Binder design against the UPF0145 protein GSU2791

The target was GSU2791, a bacterial protein of the UPF0145 family, represented by a sequence that may cover only one domain. Its site combined a largely hydrophobic helical surface with an adjoining strand. The binder was a 75-residue helical minibinder. All structures and effects on binding described here were computed, and none was measured experimentally.

Target sequence: MIITTTPTIEGKRIVRYCGVVAGEAILGANLFKDLFANIRDMVGGRSATYERELQRARDIALRELEERAEELGATAVVGVDLDYEVMGQGNGMLMVSASGTAVVVE

Starting binder sequence: SRELRRQALEEAREVLEALERAARDPNATPFTFDPDDKDTIRELRRMVEAGDDFDVAAFARILLRLIDRLIERAQ

Backbone model:
Amino acid sequence: MIITTTPTIEGKRIVRYCGVVAGEAILGANLFKDLFANIRDMVGGRSATYERELQRARDIALRELEERAEELGATAVVGVDLDYEVMGQGNGMLMVSASGTAVVVE
Amino acid sequence: SRELRRQALEEAREVLEALERAARDPNATPFTFDPDDKDTIRELRRMVEAGDDFDVAAFARILLRLIDRLIERAQ
Repeated sequence: MIITTTPTIEGKRIVRYCGVVAGEAILGANLFKDLFANIRDMVGGRSATYERELQRARDIALRELEERAEELGATAVVGVDLDYEVMGQGNGMLMVSASGTAVVVE
Repeated sequence: SRELRRQALEEAREVLEALERAARDPNATPFTFDPDDKDTIRELRRMVEAGDDFDVAAFARILLRLIDRLIERAQ
């Protein structure tokens, strides 16, 4: 299935709009202190561990988005956007979310 | 909760200082910073300097969007 940030796919025509689809992954239930320290270390080149965790969370969110689109009979998802939300009591959880428009293309 | 917010502001200052240093010195980081990234760093600085009105959730969201761009560019 084609998953793209663009609103259309070059060389293909959207023949059906199947609806909005989304996927989510929890990156971790971290206090902001630990989150910021991990990012600080990554930016300074001291650790790649958090980079891999962030990439994994994005992959999970995109996979879930694709599964939702498949359930709707879509052949592509266009206008895909990734975002981060802080939630939970005391804002102790971080979620990666993916959203897009499930479509049928020909 | 108040203690957690104060600790988060302290760590936000630390990560922001690391970003500012990395943006100025390409040898201090594996990442490349473009002008939009530098504008984002300036906004993060303004948020930290708001003091009593520091919104840690908004800071974290903007920071993570910046980090996402840096990681994607490095691949």

In the starting model, the binder's first and third helices lay against target F32, F36 and I39, and the loop around binder residue 30 met target M42 and V43. Binder E11, R65 and D68 formed salt bridges with target R40, D83 and R58, respectively. Each variant was built from, and compared with, the best design so far. All edits refer to the binder.

For T29→S, the predicted binding outlook was positive. Serine kept the hydrogen bond that threonine had made from this loop to the backbone of target V43. The threonine methyl group therefore appeared dispensable, although the unchanged contact did not explain the gain. The edit was carried forward.

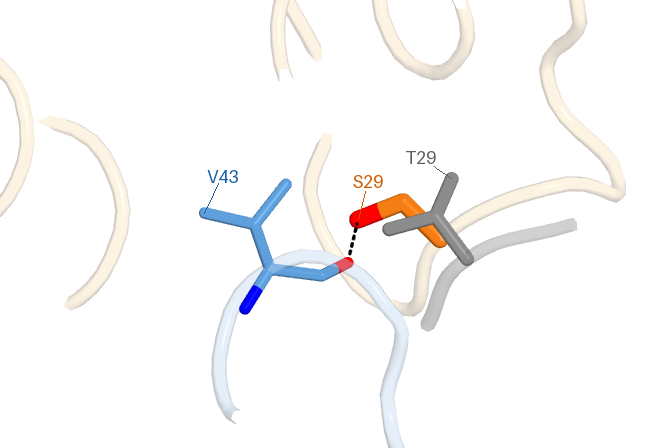
T29→S is shown beside target V43, with the old side chain in gray, the new one in orange and target residues in blue. The close-ups each come from a single predicted structure, whose polar contacts are dashed; the text follows the consensus of the predictions, so the two can differ.

The variant combining S29→K, F59→N, L64→F and Q75→N was predicted to be a much weaker binder. It had no reliable bound pose. Previously, binder S29 had bonded to target V43, and the terminal Q75 had grazed target Q55. In the third helix, F59 had rested on target F36, and L64 on target L35, Y84 and L94. Making one hydrophobic contact polar and enlarging another could have disrupted the fit, but no edit could be blamed individually.

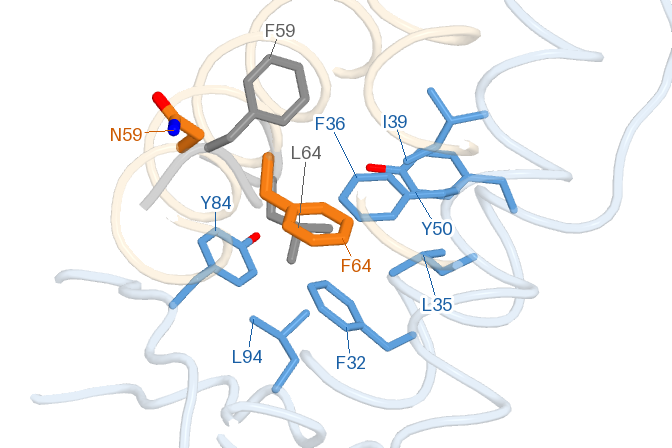
L64→F and F59→N are shown with target F32, L35, F36, I39, Y50, Y84 and L94.

With Q7→M, L19→I, V56→A and R65→A together, the best design so far remained by far the better predicted binder. The variant could not be placed on the target with confidence. Binder Q7 had contacted target K33, L19 had met target V43, and V56 had lain against target F32 and F36. Alanines would offer less hydrophobic surface at 56 and no charge at 65 to pair with target D83, though these effects were not separated.

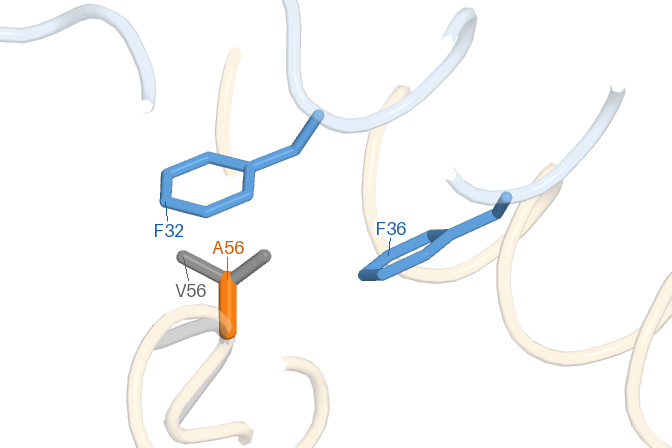
V56→A is shown with target F32 and F36, with the variant superimposed on the earlier design's pose.

For F31→G, the computed result was a large loss in binding. The loop phenylalanine had covered target M42 and V43, and without it no dependable pose emerged. Glycine removes the ring and frees the backbone, so the edit probably cost both a hydrophobic anchor and some of the loop's order.

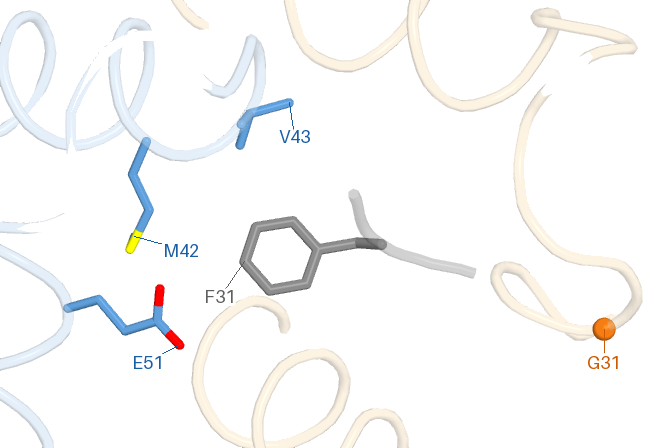
F31→G is shown with target M42, V43 and E51, with the variant overlaid on the earlier design's pose.

L19→M left the design a weaker binder in the prediction. Methionine in the first helix still reached target V43, as leucine had. Binder E14 gained a salt bridge with target R40, but binder L64 lost contact with target L94 and binder D68 no longer packed against target Y84. The longer, more flexible side chain may have shifted how the helices sat. Leucine was retained.

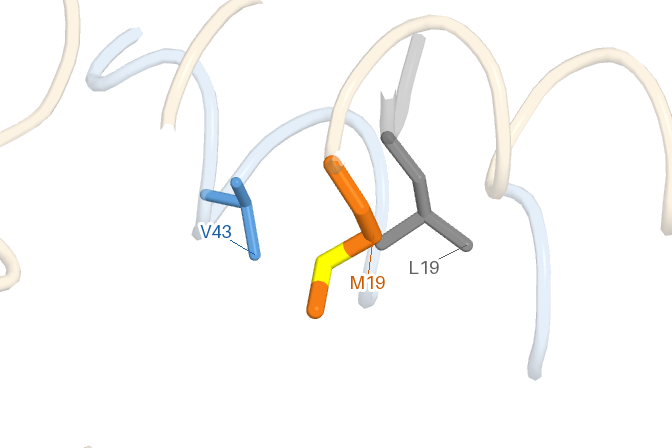
L19→M is shown next to target V43.

With L16→V, predicted affinity for the target improved greatly. Neither residue at this first-helix position made steady contact with the target. Elsewhere, binder A18 gained contact with target V43 and binder A57 with target F32, while binder V15 lost target I39, among other shifts. The smaller side chain may have altered the binder's internal packing and thus the face it presented, but the contacts gave no direct explanation. The edit was carried forward.

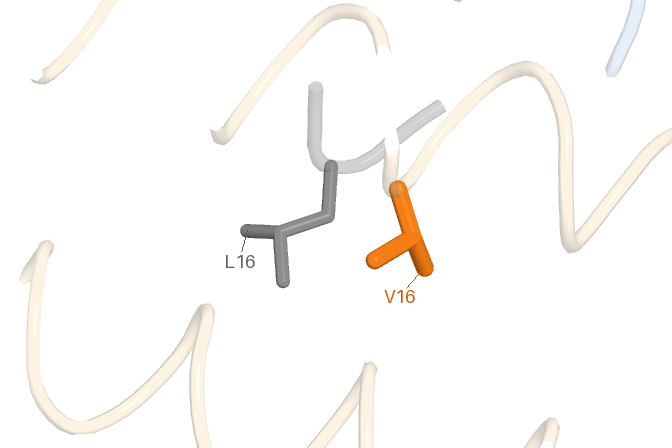
L16→V is shown with no target residue close enough to be drawn.

For I67→V, the predicted binding outlook was about neutral. Valine in the third helix touched target I39 and Y50, just as isoleucine had. Both side chains are branched and hydrophobic, and the extra carbon of isoleucine apparently added little. The best design so far was unchanged.

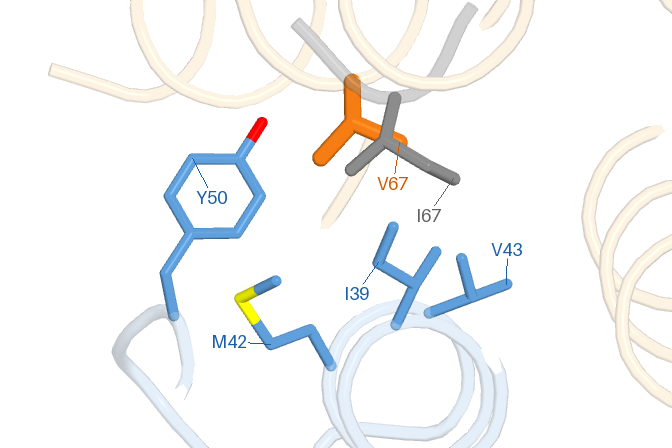
I67→V is shown among target I39, M42, V43 and Y50.

The D68→I variant was expected to bind much more weakly. From the third helix, aspartate had formed a salt bridge with target R58 and hydrogen bonds with target Y50 and Y84. Isoleucine made only nonpolar contacts, with target L54 and Y84. These evidently could not replace a carboxylate that matched both a positive charge and the tyrosine hydroxyls, and D68 was retained.

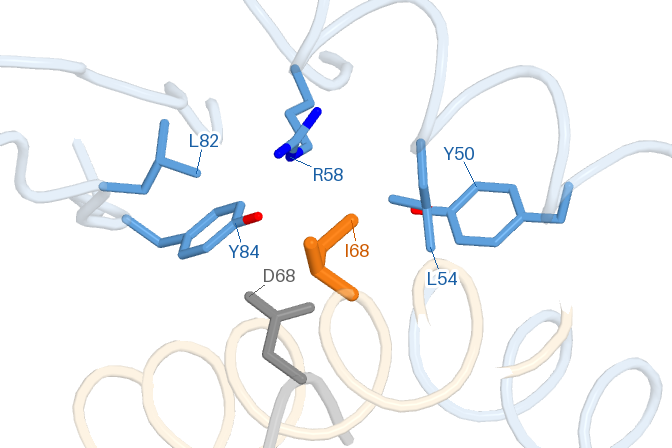
D68→I is shown with target Y50, L54, R58, L82 and Y84.

After V15→M, the best design so far was still the better binder in the models. Valine in the first helix had contacted target F36 and R40, and methionine also reached target I39. However, binder A12 lost target F36 and binder A18 lost target V43. Despite new contacts elsewhere, the added bulk may have kept neighboring small residues from lying close to the target helix.

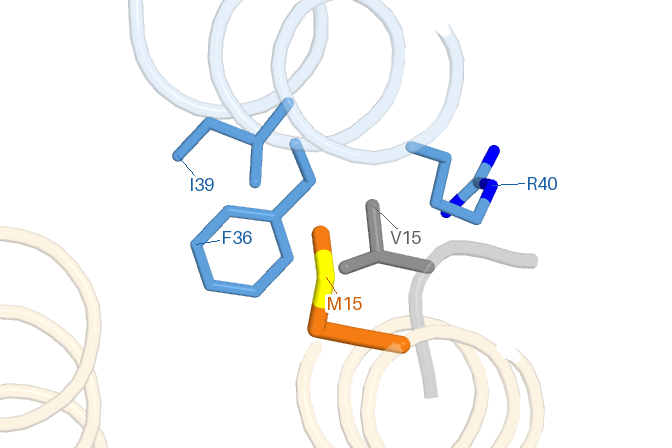
V15→M is shown against target F36, I39 and R40.

For the combination of S1→T, A12→I, E14→V and V15→I, the result was a large predicted loss in binding. Position 1 stayed clear of the target. In the binder's first helix, I12 kept the contact with target F36, V14 packed against target R40 where glutamate had only brushed it, and I15 kept target F36 but lost R40. Binder L56 was not yet present, and V56 in that position lost target F36. Crowding by branched side chains was a possible cause, but no edit was isolated.

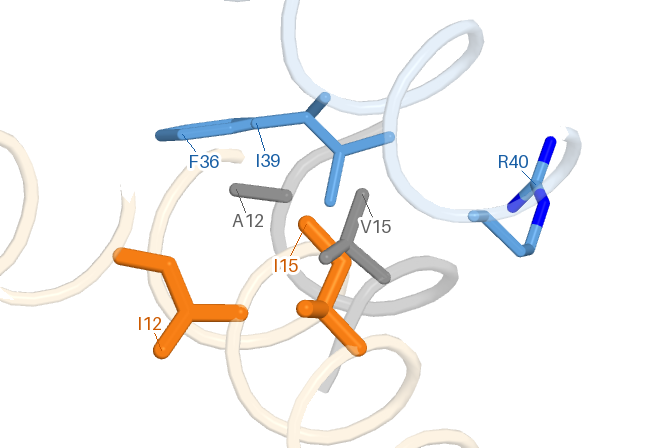
V15→I and A12→I are shown with target F36, I39 and R40.

Together, E14→D, A18→K, F31→Y and A57→R left the design a much weaker predicted binder. Binder D14 formed a salt bridge with target R40, and Y31 added a hydrogen bond to target E51. Binder R57 exchanged alanine's packing on target F32, V86 and G92 for hydrogen bonds to target N91 and the V86 backbone. Binder K18 kept target V43 but brought a positive charge near target R46. That repulsion, or the lost packing, may have outweighed the new polar bonds, though the edits' separate shares were unknown.

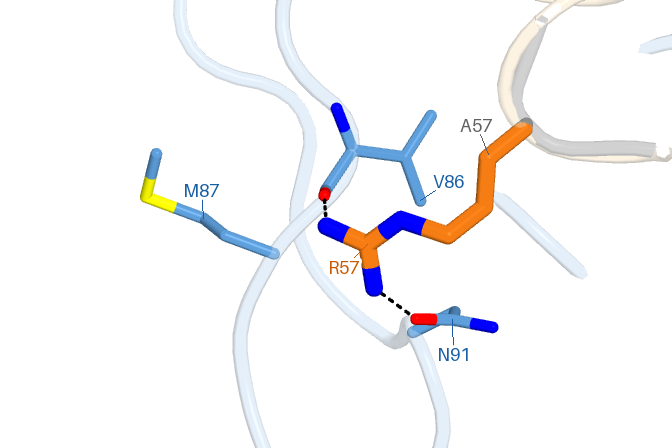
A57→R is shown with target V86, M87 and N91, with the old binder superimposed on the new pose.

With N27→G, K38→R, V56→L and I67→V, predicted affinity improved. Binder positions 27, in a loop, and 38, in the second helix, had no steady target contact before or after. Binder L56 kept target F32 and F36, and V67 kept target I39 and Y50. Salt bridges appeared between binder R61 and target D83 and between binder R65 and target D81. Leucine may have filled the space beside the aromatic rings better, but the gain belonged to the set, and I67→V alone had been about neutral. All four edits were carried forward.

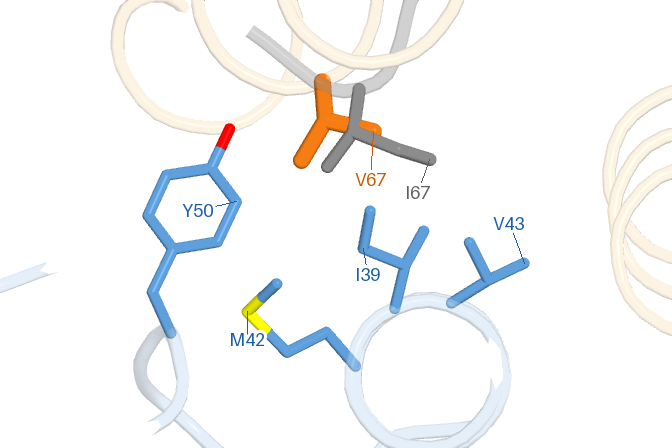
I67→V is shown with target I39, M42, V43 and Y50.

The binding outlook computed for Q7→D was roughly neutral. Glutamine in the first helix had rested against target K33, whereas the shorter aspartate made no steady contact, despite its complementary charge. This contact appeared to matter little, and the edit was not adopted.

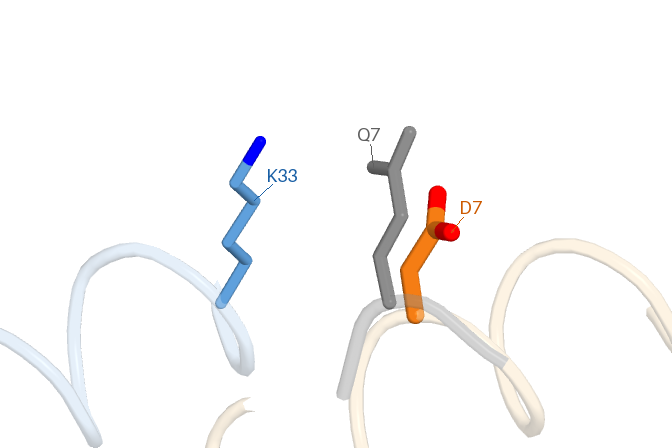
Q7→D is shown near target K33.

The A8→T variant was predicted to bind neither appreciably more strongly nor more weakly. Alanine in the first helix had only skimmed target F32, K33 and F36, while threonine packed against both phenylalanines. There seemed to be room for a slightly larger residue, but no clear benefit from filling it. Alanine was kept.

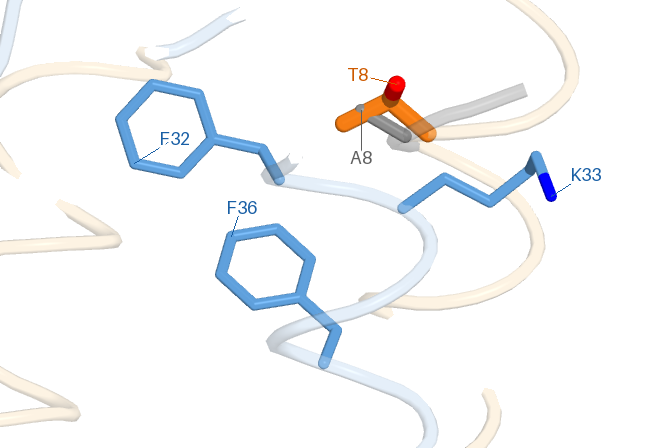
A8→T is shown with target F32, K33 and F36.

Following A22→E, the best design so far remained much the better predicted binder. Alanine in the first helix had made only marginal contact with target V43, yet the glutamate variant yielded no trustworthy pose. A larger, charged group probably fitted poorly beside this hydrophobic residue, suggesting that even a lightly contacting position can be tightly constrained.

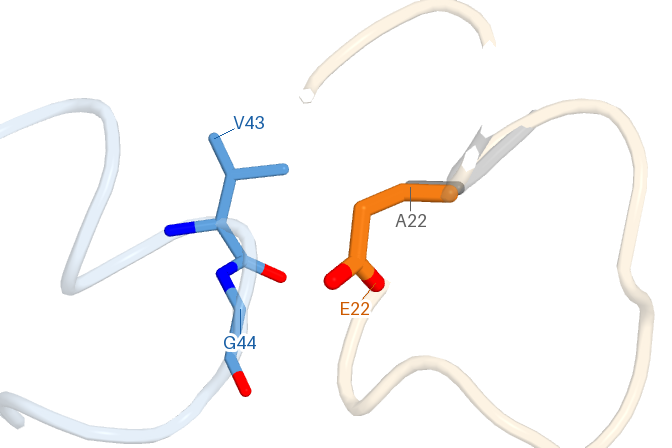
A22→E is shown near target V43 and G44, with the variant placed on the earlier design's pose.

For A60→L, the modeled result was a large loss in binding. Alanine in the third helix had sat against target F32 and F36, and leucine additionally reached target L35, V86 and L94. Meanwhile, binder A12, R61 and R65 lost packing against target F36, Y84 and D83, respectively. Leucine probably acted as a wedge at a spot where alanine allowed close approach, and it was not adopted.

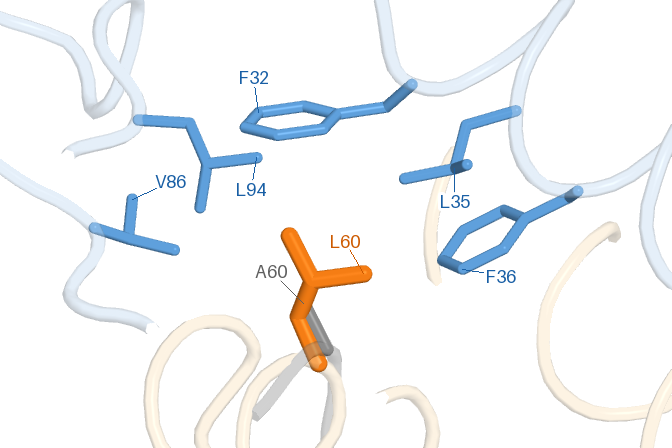
A60→L is shown among target F32, L35, F36, V86 and L94.

A57→M left the design a weaker binder by prediction. Alanine in the third helix had touched target V86, and methionine extended to target A29, F32, G92, M93 and L94 as well. Binder R61 switched its salt bridge from target D83 to E85, binder R65 lost target D81, and binder L64 lost its backbone hydrogen bond with target Y50. Accommodating the long side chain may have displaced the helix, so alanine stayed.

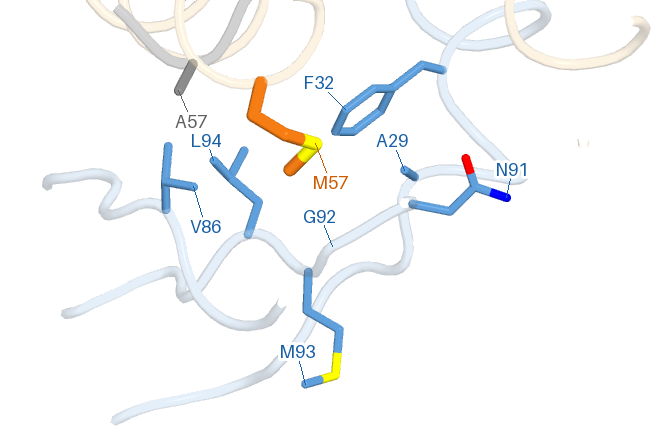
A57→M is shown with target A29, F32, V86, N91, G92, M93 and L94.

With R65→H, predicted affinity worsened. From the third helix, arginine had formed salt bridges with target D81 and D83 and a hydrogen bond to the backbone of target L82. Histidine only hydrogen-bonded to and packed against D83, and binder R61 also lost its bridge to that residue. Being shorter and mostly uncharged, histidine presumably could not span this acidic patch. Arginine was retained.

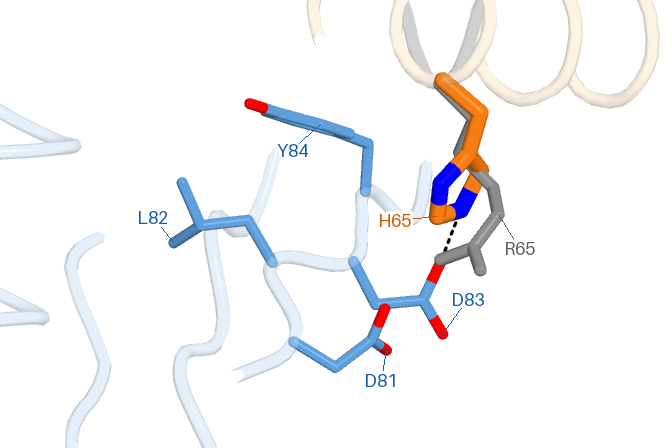
R65→H is shown with target D81, L82, D83 and Y84.

The best design overall carried L16→V, N27→G, T29→S, K38→R, V56→L and I67→V. It was predicted to bind far better than the starting design, and its interface was modeled with confidence.

Final binder sequence: SRELRRQALEEAREVVEALERAARDPGASPFTFDPDDRDTIRELRRMVEAGDDFDLAAFARILLRLVDRLIERAQ

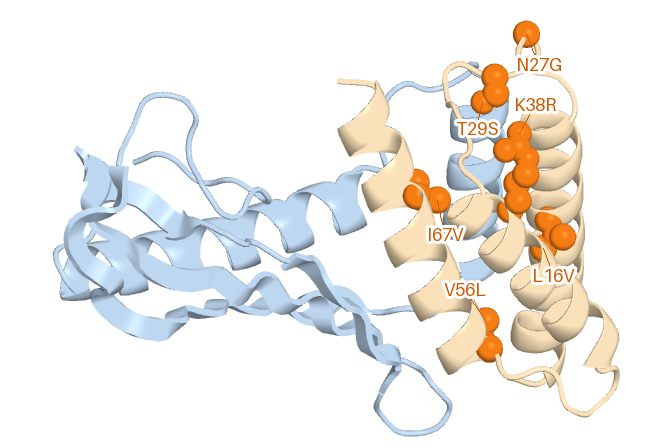
The final complex is shown with the target in pale blue, the binder in pale orange and the side chains that differ from the start as orange spheres.

The predictions favored a close hydrophobic fit along the target helix. Binder A12, V15, L56, F59, A60 and L63 surrounded target F36, while L64 and V67 met target L35, I39 and Y50. Around target V43, the models favored leucine at binder position 19, phenylalanine at 31 and serine at 29 to bond to the backbone. Valine was preferred to leucine at 16, off the contact surface, whereas the edits at 7, 8 and 67 made little difference on their own.

Around this core, the predictions favored matched charges: arginine at binder position 65 for target D81 and D83, and aspartate at 68 for target R58, Y50 and Y84. Binder E11 and R61 added salt bridges to target R40 and D83, although neither was varied. The changes to avoid were removing the F31 ring, replacing the charged side chains at 65 or 68, placing glutamate at 22, and enlarging 15, 57 or 60, where side chains that reached more of the target were nonetheless predicted to weaken binding.